A nanobody against an Fe-S metabolism associated domain-containing protein

The starting design is a 112-residue nanobody set against a mostly helical surface of an Fe-S metabolism associated domain-containing protein. Every structure here is computed, and each mutation's effect is inferred from those predictions rather than measured.

Target sequence: MGGMTDQPAPMPVLADLQEEYEFLDADDRYRLLIDLGRGLEDMPDALKTDTTLVRGCSAAVWVYPTVLDDGRLHFLADSNAAITKGIIALVLLTVQDRAPAEIGATDIEGALAPFDLKNQLSSNRTQGIPNMIALIRETAARYA

Starting nanobody: EVQLVESGGGLVQAGGSLRLSCVASGIIDGYRLMAWYRQPPGNERDWVATIGSTRTYYADSVKGRFTVSRDNAKNTLYLQMNSLEPEDTATYYCWDKRSNIWGQGTLVTVSS

Computed backbone of the complex, before any changes:
């Protein structure tokens, strides 16, 4: 019954999530990731294609870039697995709504390192993360 | 700099309720991990409840009786304590993880 709160439903920043994650045991860390995935922005089914599919993921993962009026990138992404949606949400917090040059300069792996995903989760849940990051970087380079 | 000030402690009979407040000064975003701890007389400080960015967490001894919440507009953390028991008697402290700052505490005494 714990876990639900009276708090407003705002979007946390990565540093806030890192603090909470560090406090938690393994089971609660998993639940936190599930909850993050539930907050992931809806991706229209029409965008879930062979072209937007990220290779190397055991679950299906789709990523699609959009461009905001000021040139910043806004990614839509989804997965058919709840825990993978949480991983996607973490990755997107490192790059979402940033200019292509800013994304290219971001140490995405360093920002994710404190979450220790490979040790926290099975290898089949995390083996696709490098491909997702590479796709995001390639996308940012094309729009730069 | 973060400063934390607890209030709302007092004497209450078993079965009663109290709401503790912890007012934070300085700029604290509403997603920071903050917690309530308590120190029973002659004992070590024990964890009570934590509020994180999306979830709340409770020690087994207080689950179902205590609720942690916050009002970001007032920079205030709350602890609603219901169905109080004499073993809840303690000085209650508010804690902010990022700054590692503690409040001065507020005494709760639960009489049988």
């Amino acid at each position: 019954m714990g876990g639900m709160t009276d708090q407003p439903a705002p979007m946390p920043v990565l540093a806030d999530l890192q603090e909470e994650y560090e406090f938690l045991d393994a089971d609660d860390r998993y639940r936190l990731l599930i909850d993050l995935g539930r907050g992931l922005e809806d991706m229209p089914d029409a965008l879930k294609t062979d072209t937007t599919l990220v290779r190397g993921c055991s679950a299906a993962v789709w990523v699609y870039p959009t461009v905001l009026d000021d040139g910043r990138l806004h990614f839509l992404a989804d997965s058919n697995a709840a825990i993978t949606k949480g991983i996607i949400a973490l990755v997107l917090l490192t790059v979402q709504d940033r200019a292509p040059a800013e994304i290219g300069a971001t140490d995405i792996e360093g920002a994710l390192a404190p979450f220790d995903l490979k040790n926290q989760l099975s290898s089949n849940r995390t083996q696709g993360i490098p491909n997702m990051i590479a796709l995001i970087r390639e996308t940012a380079a094309r729009y730069a | 700099e973060v400063q934390l000030v607890e209030s709302g402690g007092g004497l209450v009979q078993a079965g009663g309720s109290l709401r503790l407040s912890c007012v934070a000064s300085g700029i604290i975003d509403g997603y920071r991990l903050m917690a309530w701890y308590r120190q029973p007389p002659g004992n070590e400080r024990d964890w009570v409840a934590t509020i994180g960015s999306t979830r709340t967490y409770y020690a087994d001894s207080v689950k179902g009786r205590f609720t942690v919440s916050r009002d970001n507009a007032k920079n205030t953390l709350y602890l609603q304590m219901n169905s109080l028991e004499p073993e809840d008697t303690a000085t209650y402290y508010c804690w902010d993880k990022r700054s590692n700052i503690w409040g001065q505490g507020t005494l709760v005494t639960v009489s049988s």

Numbering is sequential along each chain, not by an antibody scheme. The nanobody's CDR2 gathers around target Glu20, hydrogen-bonding to it through Ser53, Thr54 and Tyr57, while Arg55 pairs with target Asp35. Binder Leu33, Trp47 and Thr50 pack against target Phe23. In CDR1, Tyr31 lies along the target's Pro10 to Pro12 loop and Asp29 sits near the like-charged target Asp16. In CDR3, Lys97 forms a salt bridge to target Glu22, and Arg98 to Asp16 and Glu19. Mutations below are always in the nanobody, and the residues they contact are the target's.

The first mutant is Thr54Arg, at a CDR2 position whose backbone hydrogen-bonds to Glu20. All told, this variant is predicted to bind more strongly than the start, and it becomes the current lead. The pose shifts, and the arginine packs on Pro12 and Leu32 and takes over the Asp35 salt bridge from binder Arg55, also hydrogen-bonding to the Asp35 backbone. A long cation probably suits this spot, where nonpolar side chains lie near an acid.

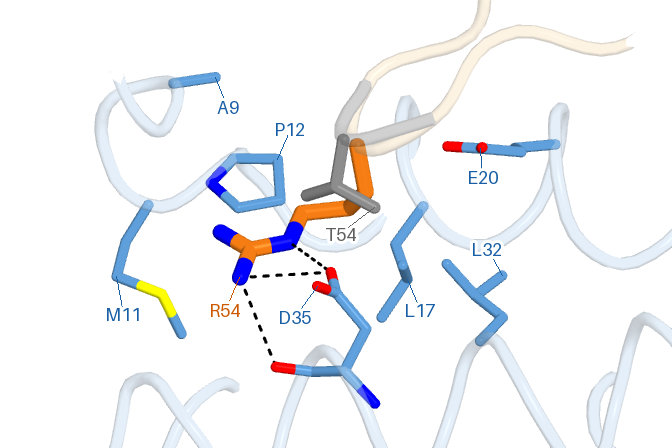
Thr54Arg near target Pro12, Glu20, Leu32 and Asp35, with the old side chain gray, the new one orange and target residues blue. Throughout, dashed lines are the polar contacts of just the one model drawn; the discussion ignores those that don't recur across predictions.

Tyr31Phe/Ser53Thr alters a ring lying on Pro10 and Asp16 and a serine that touches Asp16 and hydrogen-bonds to Glu20. Predicted binding holds roughly steady, so the current lead stays. Thr53 keeps the serine's bonds and adds packing on Pro12 and Glu20, while Phe31 loses Pro10. The effects may be small or may cancel.

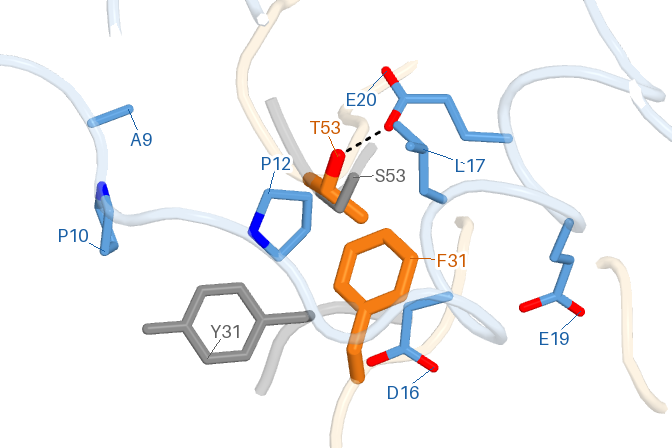
Tyr31Phe/Ser53Thr with target Pro10, Pro12, Asp16 and Glu20.

Tyr31Phe/Arg55Leu pairs the same ring change with replacement of an arginine that packs on Leu32 and bonds to Glu20 through its backbone. The pair boosts predicted affinity, and both mutations join the current lead. In a shifted pose, Leu55 lies against Arg31, Leu32 and Asp35, and binder Asp29 no longer crowds Asp16. With binder Arg54 already serving Asp35, a nonpolar neighbor plausibly fits this helix better, though neither mutation is tested alone.

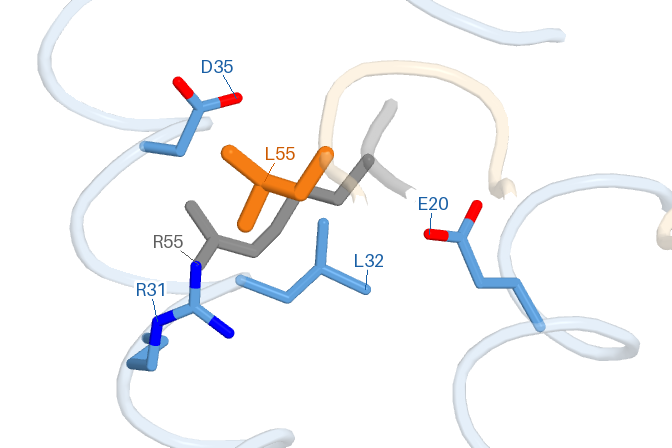
Arg55Leu with target Arg31, Leu32 and Asp35.

Phe31Pro replaces the CDR1 ring resting on Asp16. This variant is predicted to bind more weakly and is set aside. Proline only grazes Asp16, and binder Arg54 loses its hold on Ala9, although some contacts with Glu19 and Glu20 return. Lost packing or a constrained loop could be responsible.

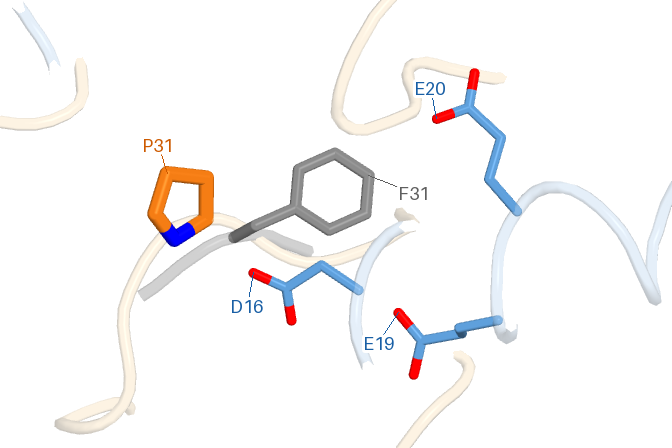
Phe31Pro with target Asp16, Glu19 and Glu20.

Leu33Asn changes a CDR1 residue packed on Glu20 and Phe23. Modelled binding deteriorates sharply against the current lead. Asparagine touches Glu19 and Glu20 but misses Phe23, and its amide probably gains little in a place that suits a hydrocarbon.

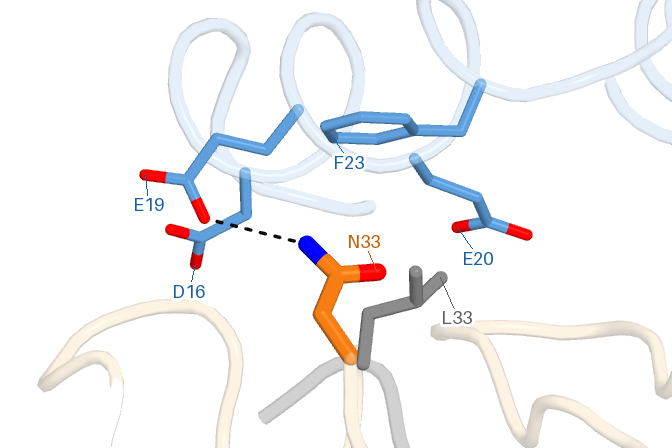
Leu33Asn with target Glu19, Glu20 and Phe23.

Thr50Ile alters another residue that leans on Phe23. The mutation severely compromises predicted affinity. Isoleucine still packs on that ring, while binder Arg54 loses Ala9 and Phe31 picks up Pro10 and Pro12. These contacts do not explain so large a drop.

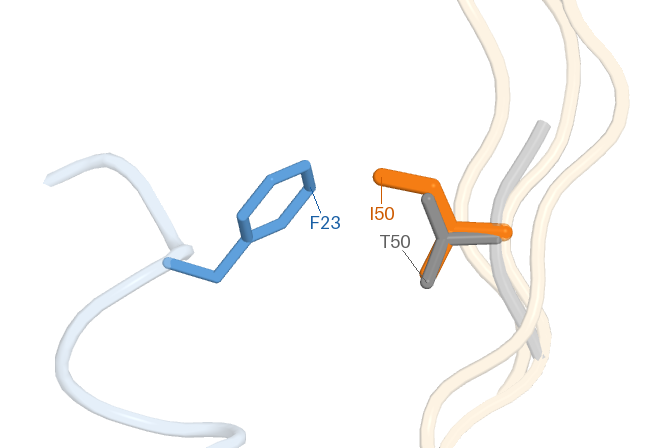
Thr50Ile beside target Phe23.

Arg54Lys/Thr56Ser changes the arginine spanning Ala9 and Asp35, and a threonine that just brushes Arg31. Overall, the variant is expected to bind far more weakly. Ser56 gains a backbone hydrogen bond to Arg31 and Lys54 keeps the Asp35 salt bridge, but the arginine's packing and its bonds to the Ala9 and Asp35 backbones disappear. Charge alone may be insufficient, though the serine could share the blame.

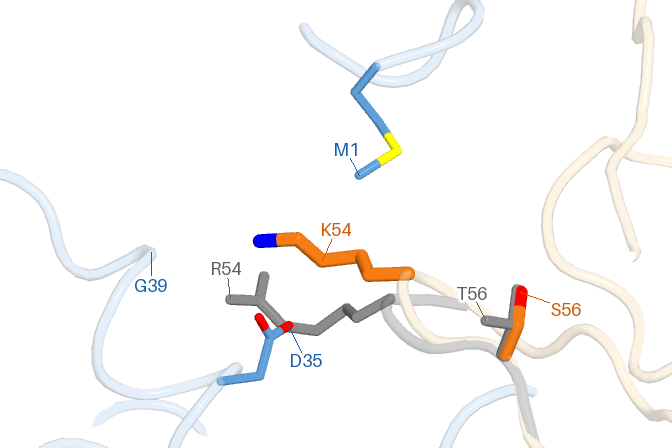
Arg54Lys/Thr56Ser with target Met1, Asp35 and Gly39, the old binder laid onto the new pose.

Thr50Leu/Ser53Thr revisits the threonine on Phe23 and the serine that touches Pro12 and bonds to Glu20. Predicted binding improves, and both mutations are carried into the current lead. Leu50 packs on Phe23 as binder Leu33 moves off it toward Glu19. Thr53 keeps the Glu20 bonds and nestles among Pro12, Asp16, Leu17 and Glu20. Either may contribute, but the contrast with isoleucine suggests that shape matters at position 50.

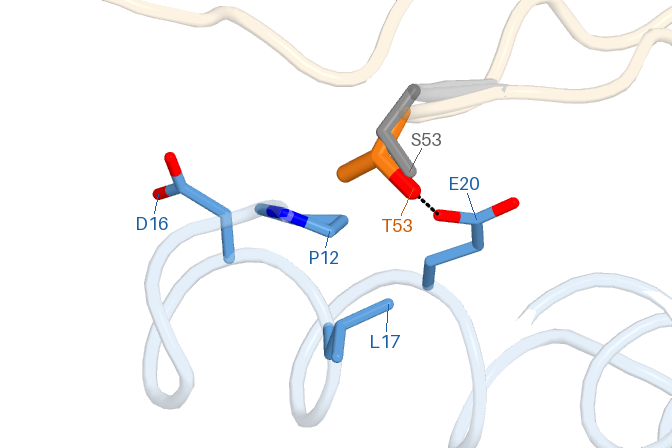
Ser53Thr among target Pro12, Asp16, Leu17 and Glu20.

Tyr57Met/Arg98Asn replaces a tyrosine that bonds to Glu20 and lies on Leu24, Asp28 and Arg31, along with the CDR3 arginine bridging Asp16 and Glu19. Predicted affinity falls steeply, and the nanobody has no reliable placement. Removing both polar anchors is a likely cause, but their shares cannot be separated.

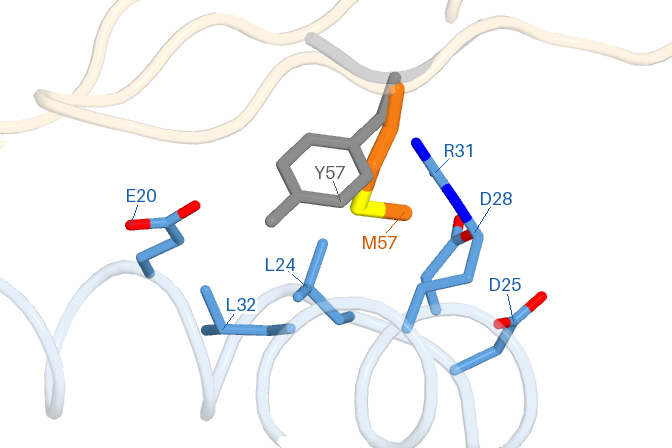
Tyr57Met with target Glu20, Leu24, Asp28 and Arg31, the variant laid onto the earlier design's pose.

Thr53Leu/Arg54Tyr changes the threonine bonded to Glu20 and the arginine holding Ala9, Pro12 and Asp35. Taken together, the variant is predicted to bind much more weakly. Leu53 retains the backbone bond to Glu20 but has no hydroxyl to offer, and Tyr54 packs on Leu32, Asp35 and Leu36 without a salt bridge. Packing apparently cannot replace those polar interactions.

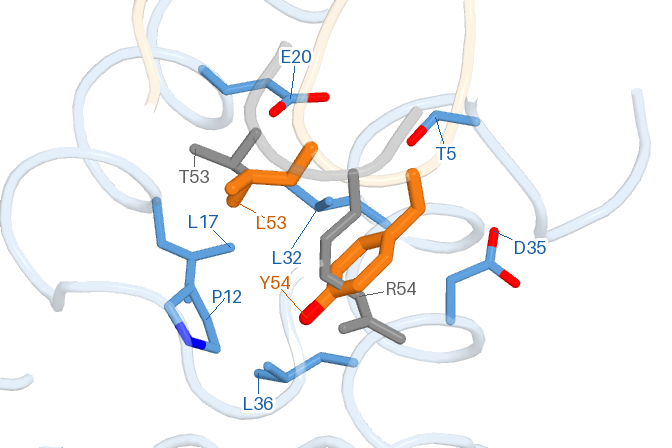
Thr53Leu/Arg54Tyr with target Pro12, Leu17, Glu20, Leu32, Asp35 and Leu36.

Leu55Gln alters the leucine lying across Arg31, Leu32 and Asp35. Computed binding drops far below that of the current lead. Glutamine hydrogen-bonds to the Arg31 backbone but gives up packing on Arg31 and Leu32, and binder Tyr57 also loses Arg31. This single change suggests that nonpolar contact is worth more here than the added bond.

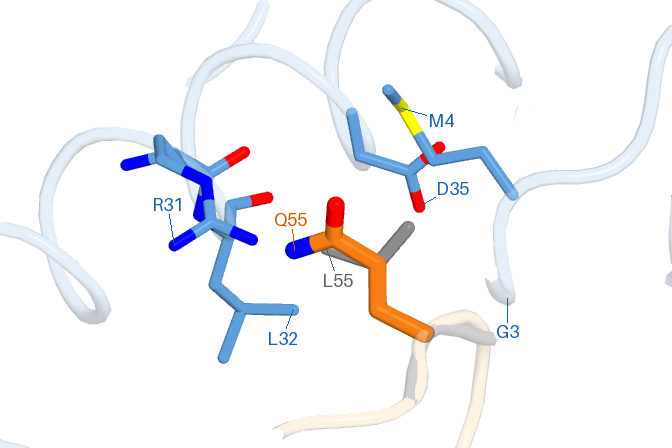
Leu55Gln with target Arg31, Leu32 and Asp35.

Thr53Arg/Tyr57Trp enlarges both CDR2 side chains that hydrogen-bond to Glu20. The pair badly compromises predicted affinity, leaving no dependable model of the complex. Both hydroxyls are gone, and arginine may be too large for the threonine's niche despite its complementary charge.

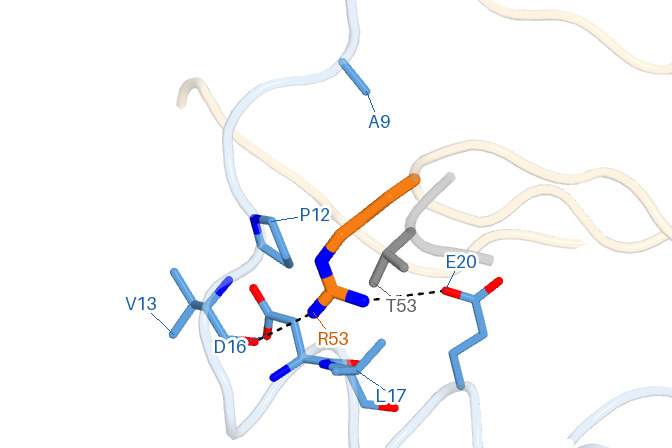
Thr53Arg with target Pro12, Asp16, Leu17 and Glu20.

Leu33Phe/Leu50Ile changes the leucine on Glu19 and Glu20 and the leucine on Phe23. On balance, this variant is expected to bind far more weakly. Phe33 trades Glu19 for Phe23, which Ile50 also touches, so the contacts reveal little. Isoleucine again accompanies a large loss, hinting at a poor fit, though the new ring may also interfere.

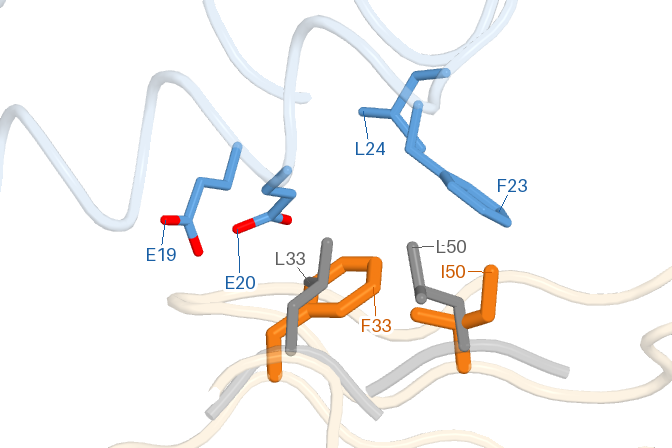
Leu33Phe/Leu50Ile with target Glu19, Glu20 and Phe23.

Gly52Leu/Thr53Val alters a CDR2 glycine at the edge of Glu20 and the threonine bonded to it. Predicted binding deteriorates greatly, and no pose can be trusted. Valine keeps threonine's shape without its hydroxyl, and leucine adds bulk where there may be no room; either could be the cause.

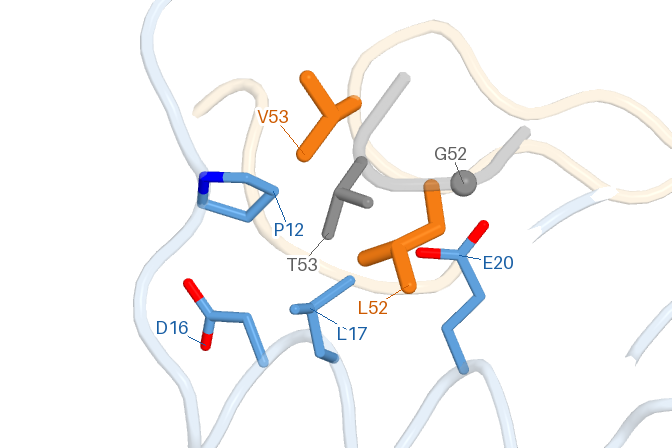
Gly52Leu/Thr53Val with target Pro12, Asp16, Leu17 and Glu20, the variant laid onto the earlier design's pose.

Gly52His/Leu55Asp changes that glycine beside Glu20 and the leucine on Arg31, Leu32 and Asp35. The mutations sharply reduce predicted affinity, and the nanobody's position is again uncertain. Histidine may crowd the loop, while aspartate would bring a negative charge close to Asp35.

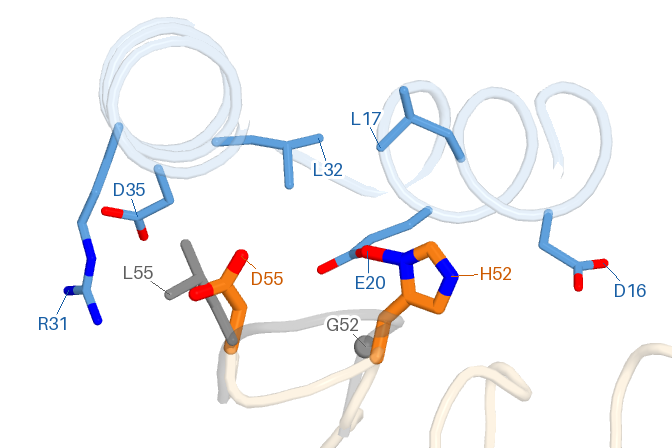
Gly52His/Leu55Asp with target Glu20, Arg31, Leu32 and Asp35.

Thr56Ile/Tyr57Lys replaces the threonine skimming Arg31 and the tyrosine spanning Glu20, Leu24, Asp28 and Arg31. All told, the variant is predicted to bind much more weakly. Ile56 makes no consistent contact, and Lys57 forms a salt bridge to Asp28 but abandons the tyrosine's other partners. Binder Trp47 also leaves Phe23. The new ion pair seems a poor exchange for the ring and its hydroxyl.

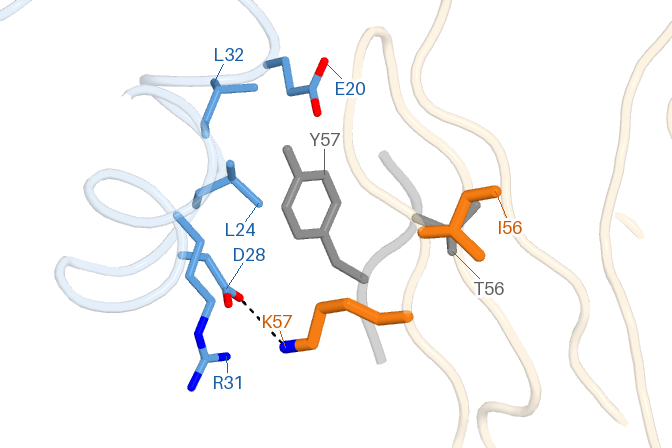
Thr56Ile/Tyr57Lys with target Glu20, Leu24, Asp28 and Arg31.

Phe31Leu/Leu55Tyr changes the ring on Asp16 and the leucine on Arg31, Leu32 and Asp35. Modelled binding falls far short of the current lead, with no credible pose. Tyrosine may be too bulky against the helix, or the position 31 ring may be missed.

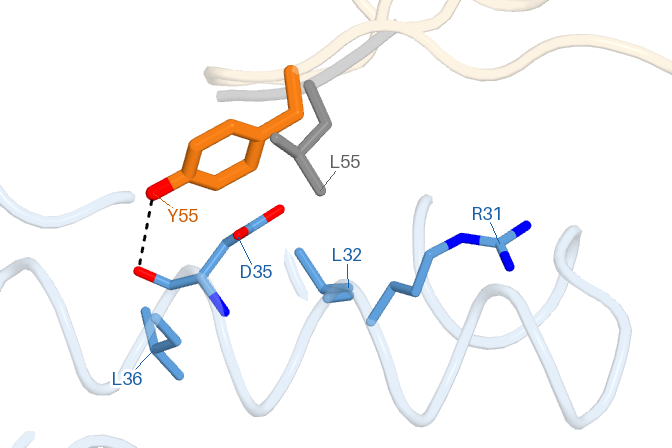
Leu55Tyr with target Arg31, Leu32, Asp35 and Leu36.

The best design overall is Tyr31Phe/Thr50Leu/Ser53Thr/Thr54Arg/Arg55Leu, which has a confidently modelled interface and is predicted to bind far better than the start.

Final nanobody: EVQLVESGGGLVQAGGSLRLSCVASGIIDGFRLMAWYRQPPGNERDWVALIGTRLTYYADSVKGRFTVSRDNAKNTLYLQMNSLEPEDTATYYCWDKRSNIWGQGTLVTVSS

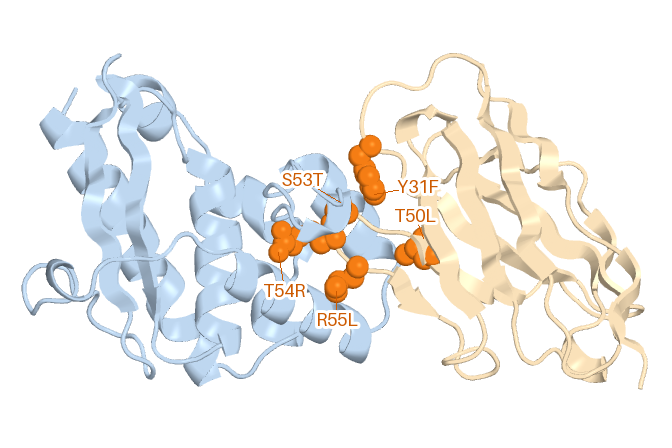
The final complex, with the target pale blue, the binder pale orange and side chains that differ from the start as orange spheres.

Against this target, the predictions favor a binder whose CDR2 holds target Glu20 with hydroxyls, from a small residue at 53 and tyrosine at 57. They favor arginine at 54 reaching target Asp35 and the Ala9 backbone, with leucine at 55 against target Leu32. Target Phe23 is best covered by binder Leu50, Trp47 and Trp95, with Leu33 alongside on the neighboring glutamates. An aromatic ring at 31 rests on target Asp16, and binder Arg98 pairs with Asp16 and Glu19.

The predictions argue against proline at 31, asparagine at 33, isoleucine at 50 and glutamine at 55. With less certainty, because these changes came only in pairs, they also discourage adding bulk at Gly52, removing the hydroxyl at 53, and replacing Arg54, Tyr57 or Arg98.